Mutating a minibinder against Salinimonas pullulanase

The target is pullulanase from Salinimonas, possibly a single domain of it.

Target sequence: MAGCSSSSVVNQLPGMNSSPSIEFSKLYLRGVFNWWEASAPYRLNEGDEGWYTDIELIADGQPYDFKVSDKVWTPAQTCGAKYQGQHVVALDTVFLVCGSDAQNLQFTPTTTDTYRFTFASASGNEIRLTITRTPD

Starting binder sequence: SMSPEERAQQLARLAEMARNLVRVFRHLIKMLQSFIENGASRKQRKKFERTHKNFLAMLARFIREYEAFQ

A model of the two together, with the target as the first chain:
Amino acid sequence: MAGCSSSSVVNQLPGMNSSPSIEFSKLYLRGVFNWWEASAPYRLNEGDEGWYTDIELIADGQPYDFKVSDKVWTPAQTCGAKYQGQHVVALDTVFLVCGSDAQNLQFTPTTTDTYRFTFASASGNEIRLTITRTPD
Amino acid sequence: SMSPEERAQQLARLAEMARNLVRVFRHLIKMLQSFIENGASRKQRKKFERTHKNFLAMLARFIREYEAFQ
């Protein structure tokens, strides 16, 4: 049952996904690095691979907790981990859940550098995330 | 008329803000130590200036939040 729209009994029927479409243009990268604020430098920008923002992160061995959401934490527009503290590995695609059950993601950079967080649509109430390093 | 739970949550938020300030400040110190040992390129000096400006903005924000909590 995992990997489909939720609600197992009707995954073959159209319309069982009750989540609204994600409005990427209204989303912000929000986490410990910016005290969970929806501020302009952390707004997602449209690009070829999806919606992204670039941020500098310090490699000191500690993780950064984060989510993506709009200015007002609308549940359907708040996306994060399927379980608390799910760690994201750079270059891997991770699927996020959008809804009131979204949990904090964690990322621990290996070098102090600029990282690109790229988000793209997926099916149901999920979106995709990839973190890449963009030095210089 | 903040409840005890709301007060505890706000204190936890202030502590998280302070911890992030410390991470950035320690990084600034490491950059300066490297500059003393190895010199600094123009790119490294610009990165330091950017990080320093960010730290000052974070500190100003923390002070405002702490004063509002009082």

All structures here are predicted, and every verdict on binding is computed from them rather than measured.

1. What do Ser1→Gly, Asn20→Lys and Thr51→Glu do to the starting binder, the first template? Asn20, in helix 1, hydrogen-bonds to the backbone of target Val32, while the other two make no steady contact. Result: Predicted affinity falls sharply, and the model cannot place the variant with confidence. Losing the hydrogen bond may contribute, but no mutation can be singled out.

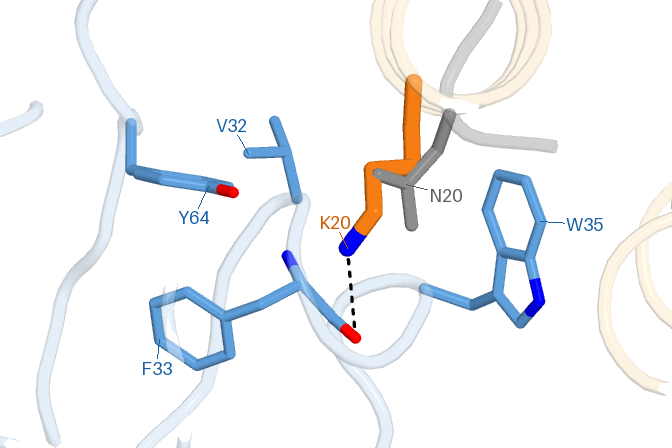
Asn20→Lys near target Val32, Phe33, Trp35 and Tyr64, with the old side chain gray, the new one orange and target residues blue. In every panel, a dashed line is a polar contact in that particular model; the discussion ignores those that don't recur across predictions.

2. How does Arg61→Trp fare? This helix 2 arginine lies against target Trp35 and Glu37 and forms a salt bridge with the glutamate. Result: The variant is predicted to bind more weakly, with no reliable pose. Tryptophan offers a broad packing surface but probably cannot make up for the lost charge pair.

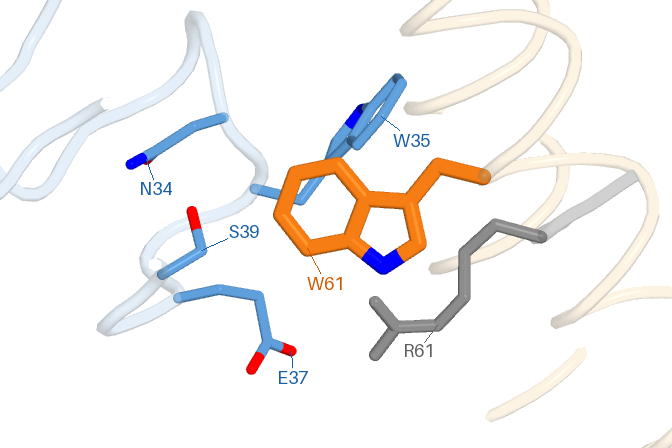
Arg61→Trp near target Asn34, Trp35, Glu37 and Ser39.

3. What about Arg61→Glu, which reverses the charge facing target Trp35 and Glu37? Result: Predicted affinity falls, and the placement is again uncertain. An acid here would be expected to repel Glu37.

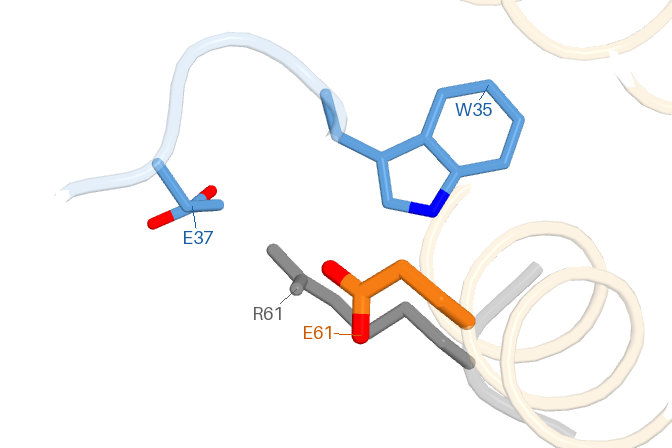
Arg61→Glu beside target Trp35 and Glu37.

4. What follows from Val24→Ala, Met58→Gln and Arg61→Thr? Val24 grazes target Ile58, Met58 rests on target Trp35, and Arg61 pairs with target Glu37. Result: The combination is predicted to impair binding severely, and no dependable pose emerges. Reduced hydrophobic packing and the missing salt bridge could both be responsible.

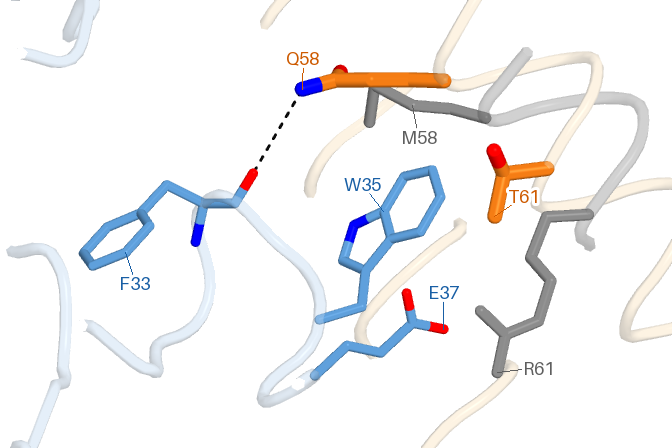
Arg61→Thr and Met58→Gln near target Phe33, Trp35 and Glu37.

5. What is the effect of His27→Ser in helix 1, where the histidine ring sits against target Ile58 and Thr112? Result: Predicted affinity drops steeply, and the binder has no well-defined position. Serine is probably too short to span these two target loops.

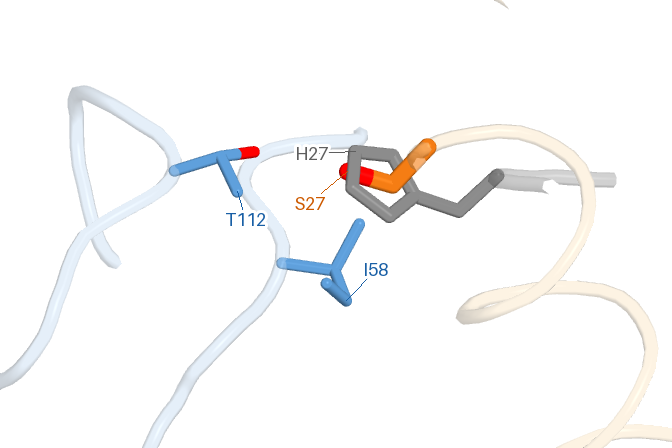
His27→Ser beside target Ile58 and Thr112.

6. What happens with Asn20→Tyr, at the residue that hydrogen-bonds to the backbone of target Val32? Result: The variant is predicted to bind more tightly and becomes the template. Tyr20 packs against target Val32, Phe33 and Tyr64, while binder Glu16 loses touch with Val32. Covering this hydrophobic patch with a ring appears to be worth more than the original hydrogen bond.

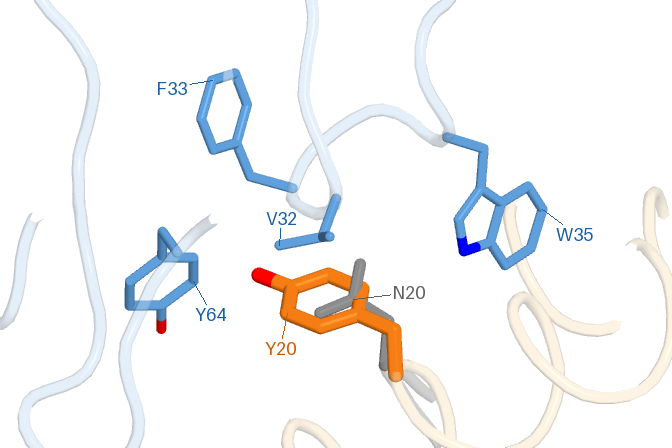
Asn20→Tyr among target Val32, Phe33, Trp35 and Tyr64.

7. Does Lys46→Arg matter, at a helix 2 position with no steady target contact? Result: Predicted affinity is essentially unchanged, and the template stays. Arginine keeps the charge and likewise finds no partner.

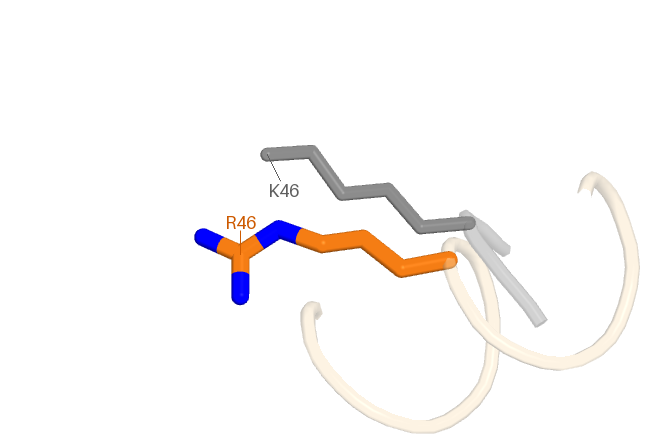
Lys46→Arg, with no target residue near enough to draw.

8. How do Glu16→Ile, His27→Tyr and Met58→Phe act together? On the target, Glu16 hydrogen-bonds to Trp36, His27 touches Ile58 and Thr112, and Met58 touches Trp35. Result: Binding is predicted to be much weaker. Ile16 only brushes target Val32, while both new rings keep their predecessors' partners. Binder Leu21 leaves Trp35 as binder Arg13 and Glu65 reach it, suggesting that the extra bulk may disturb the fit around the tryptophan.

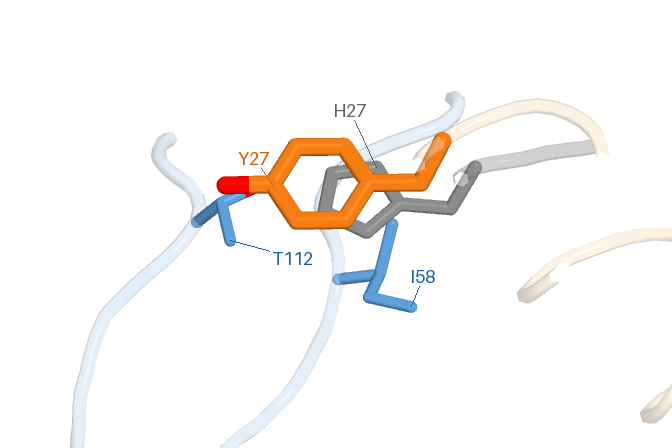
His27→Tyr beside target Ile58 and Thr112.

9. What comes of Glu16→Lys, Leu21→Met and Arg61→Tyr? Glu16 bonds to target Trp36, Leu21 and Arg61 both contact target Trp35, and Arg61 also pairs with target Glu37. Result: Predicted affinity falls a long way. The binder adopts a different pose in which none of the new residues holds a contact, perhaps because several anchors on one target loop change at once.

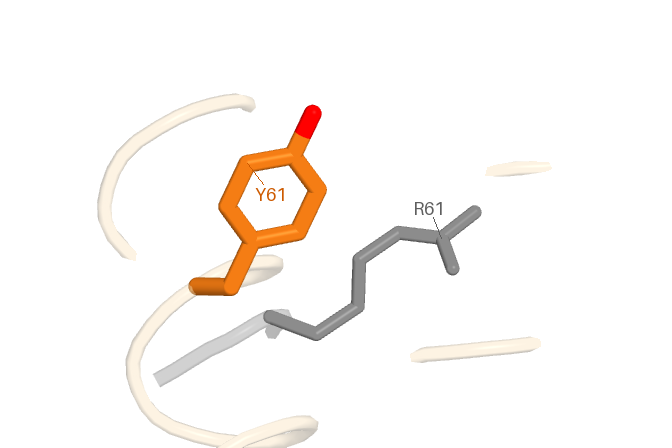
Arg61→Tyr with the binder models superimposed and no target residue within drawing range.

10. What do Lys47→Leu, Thr51→Ile and Arg61→Lys do in helix 2? Lys47 skims target Glu56, Thr51 has no steady partner, and Arg61 meets target Trp35 and Glu37. Result: Predicted affinity rises sharply, making this the new template. Leu47 packs against target Thr112 and Asp113, Ile51 lies against target Glu56, and Lys61 keeps the arginine's contacts. Binder Tyr20 and His27 gain hydrogen bonds to target Tyr64 and Thr112, respectively, and binder Arg23 packs against target Asp60, although binder Glu16 loses its bond to Trp36. The two aliphatic side chains probably seat the helix better by covering the carbon portions of polar target residues.

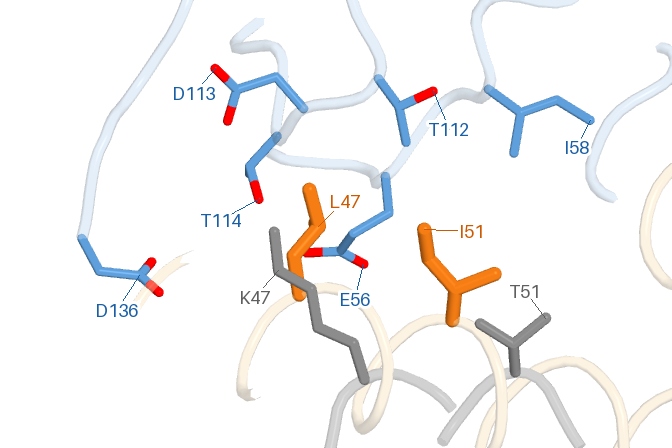
Lys47→Leu and Thr51→Ile near target Glu56, Ile58, Thr112, Asp113, Thr114 and Asp136.

11. How does the template respond to Ala15→Glu, Tyr20→Phe and Asn54→Asp? Ala15 has no steady contact, Tyr20 covers its hydrophobic patch and bonds to target Tyr64, and Asn54 grazes target Tyr42. Result: The mutations are predicted to impair binding. Phe20 keeps the packing but lacks the hydroxyl for the hydrogen bond, and Asp54 puts a negative charge near target Glu56. Either could outweigh a new contact between binder Ile51 and target Ile58. Glu15 makes no contact.

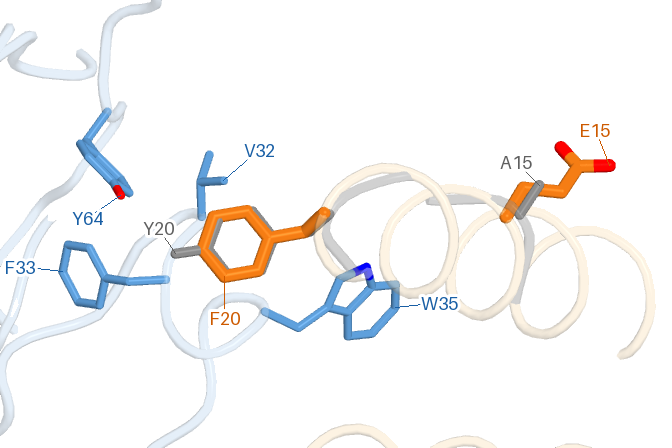
Tyr20→Phe and Ala15→Glu, shown with target Val32, Phe33, Trp35 and Tyr64.

12. What about Met17→Phe, Leu21→Gln and Leu47→Val? The first two residues pack against target Trp35, and Leu47 against target Thr112 and Asp113. Result: The variant is predicted to bind far more weakly and cannot be placed reliably. A bulkier and a more polar neighbor for Trp35, along with a shorter reach at position 47, may disrupt both ends of the interface.

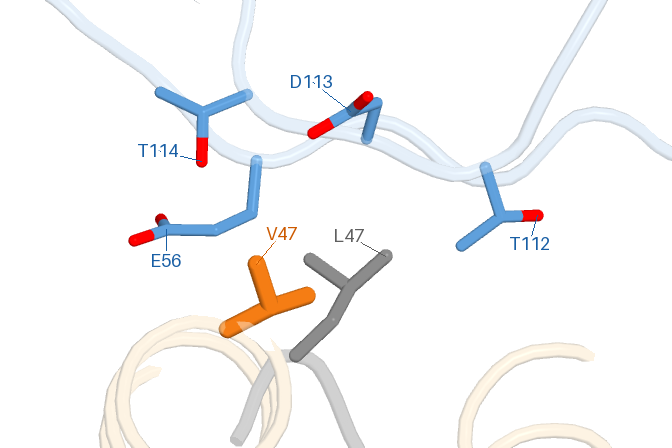
Leu47→Val near target Glu56, Thr112, Asp113 and Thr114.

13. What does Leu47→Tyr do alone, where leucine meets target Thr112 and Asp113? Result: Predicted affinity falls steeply. Tyr47 touches the same residues, but binder Ile51 parts from target Glu56. Binder Tyr20 moves from target Val32 toward Trp35 and loses its hydrogen bond to target Tyr64. The ring seems too large to fit without displacing other contacts.

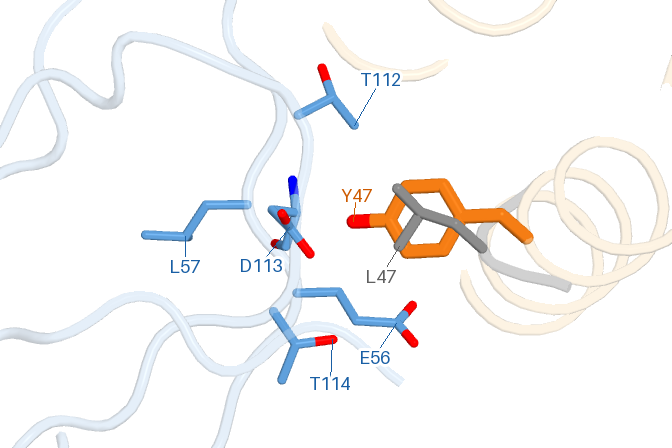
Leu47→Tyr near target Glu56, Leu57, Thr112, Asp113 and Thr114.

14. And if Leu47→Tyr comes with Met31→Phe and Glu65→Lys? Met31 and Leu47 both touch target Thr112, Leu47 also touches Asp113, and Glu65 lies near the like-charged target Glu37. Result: Much weaker binding is predicted again. Phe31 loses contact, Tyr47 rests on target Glu56 and Asp113, and Lys65 scarcely reaches Glu37. Binder Ile51 shifts from Glu56 to target Ile58, and binder Tyr20 again loses its hydrogen bond. Given the previous variant, Tyr47 could be sufficient to explain the drop.

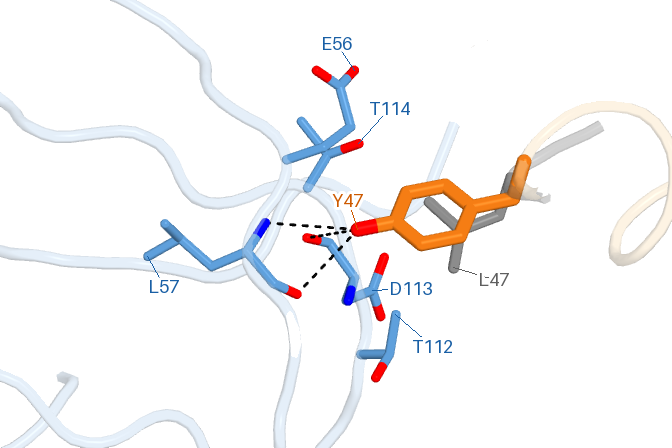
Leu47→Tyr in the triple variant, with target Glu56, Leu57, Thr112, Asp113 and Thr114.

15. How do Tyr20→Leu, Lys43→Arg and Lys61→Gln fare? Tyr20 covers target Val32, Phe33 and Tyr64. Lys43 pairs with target Asp113 near the like-charged Arg133, and Lys61 contacts target Trp35 and Glu37. Result: Predicted affinity plunges. The pose shifts and all three positions lose contact, while binder Leu21 leaves Trp35 and binder Arg23 loses its backbone bond to target Pro63. Removing both the ring and the charge at 61 is a plausible cause.

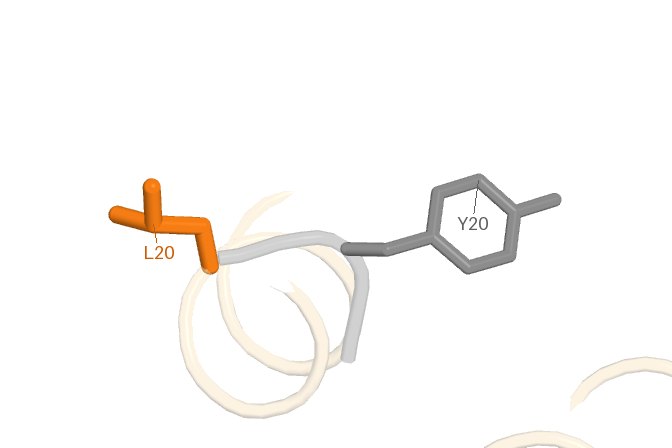
Tyr20→Leu with the binder models superimposed and no target residue close enough to show.

16. What is the effect of Glu65→Arg, replacing the helix 2 acid near target Glu37? Result: Predicted affinity holds about level, so the template is retained. Arg65 forms a salt bridge with Glu37, which may add little because binder Lys61 already supplies one.

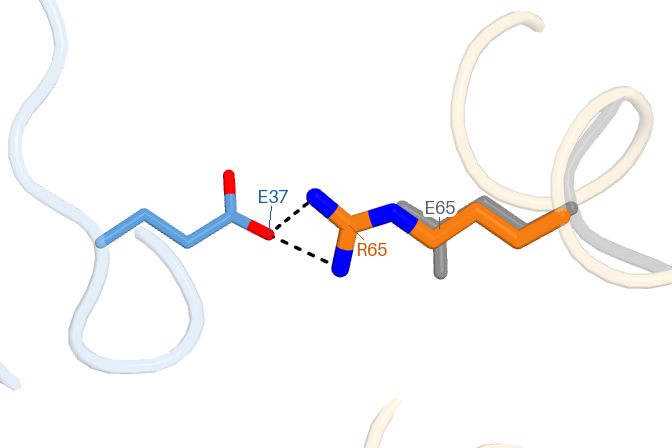
Glu65→Arg beside target Glu37.

17. What happens when Lys46→Glu reverses a charge that has no steady target partner? Result: Binding is predicted to stay much the same, and the template is kept. Glu46 makes no contact either, so this position appears to accept either charge.

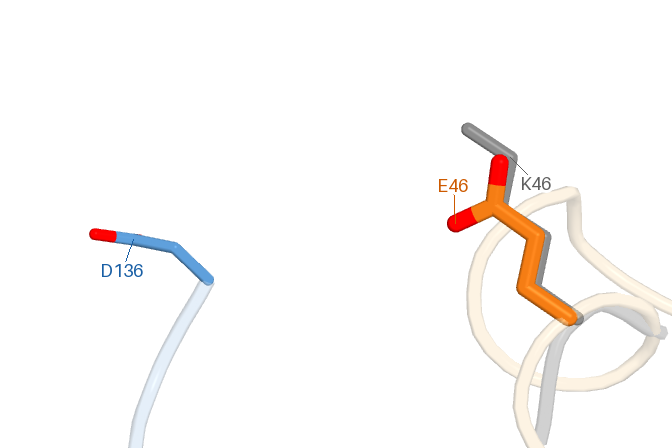
Lys46→Glu, shown with target Asp136.

18. What about Glu67→Arg, late in helix 2 and also without a steady target contact? Result: The mutation is predicted to impair binding greatly. Arg67 does not engage the target either, and the contacts leave the loss unexplained.

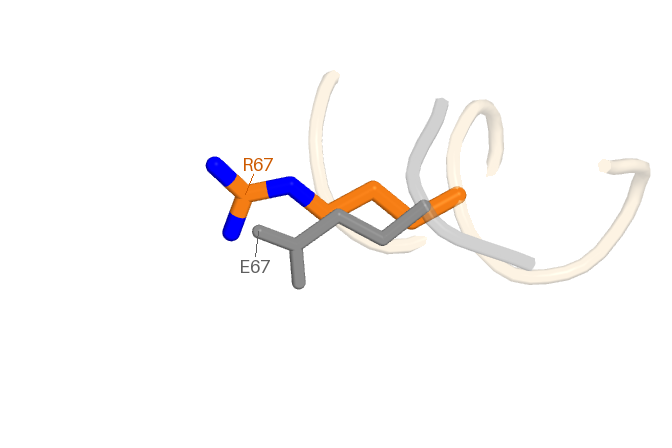
Glu67→Arg with the binder models superimposed and no target residue nearby to draw.

19. What does Lys61→Arg do, restoring the original residue against target Trp35 and Glu37? Result: Predicted affinity is about the same, and Lys61 stays. Arginine makes the same packing contact and salt bridge, suggesting that the gain in variant 10 comes from Leu47 and Ile51, whose separate shares remain unknown.

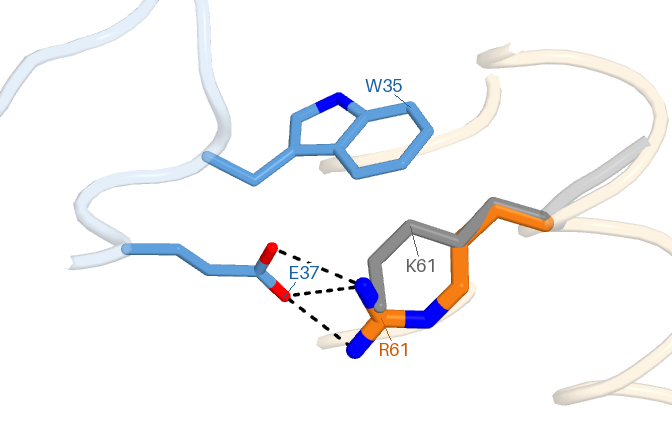
Lys61→Arg beside target Trp35 and Glu37.

The best design overall is variant 10, carrying Asn20→Tyr, Lys47→Leu, Thr51→Ile and Arg61→Lys. It has a confidently modelled interface and is predicted to bind far more tightly than the starting binder.

Final binder sequence: SMSPEERAQQLARLAEMARYLVRVFRHLIKMLQSFIENGASRKQRKLFERIHKNFLAMLAKFIREYEAFQ

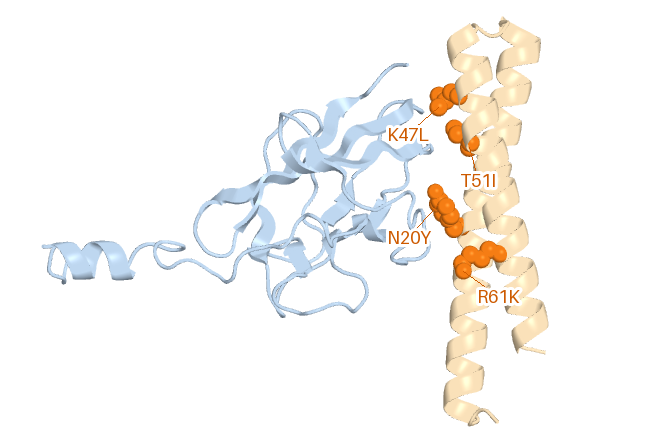
The final complex, with the target pale blue, the binder pale orange and side chains that differ from the start as orange spheres.

What does this target want from a binder? The predictions favor tyrosine at binder position 20, packing on target Val32, Phe33 and Tyr64 and hydrogen-bonding to the last. They favor moderately sized aliphatic residues at 47 and 51, against target Thr112, Asp113 and Glu56, with histidine at 27 spanning target Ile58 and Thr112. Position 61 does best with lysine or arginine, whose long chain lies on target Trp35 while its charge pairs with Glu37.

Binder Met17, Leu21 and Met58 also surround Trp35 and seem worth keeping, though they are changed only in combination. Binder Arg13, Arg23, Lys43 and Arg50 form modelled salt bridges with target Glu37, Asp60, Asp113 and Glu56, respectively, but none is tested alone.

The predictions argue against serine at 27, tyrosine at 47, loss of the positive charge at 61 and, for unclear reasons, arginine at 67. More tentatively, they discourage an acid at 54, close to target Glu56.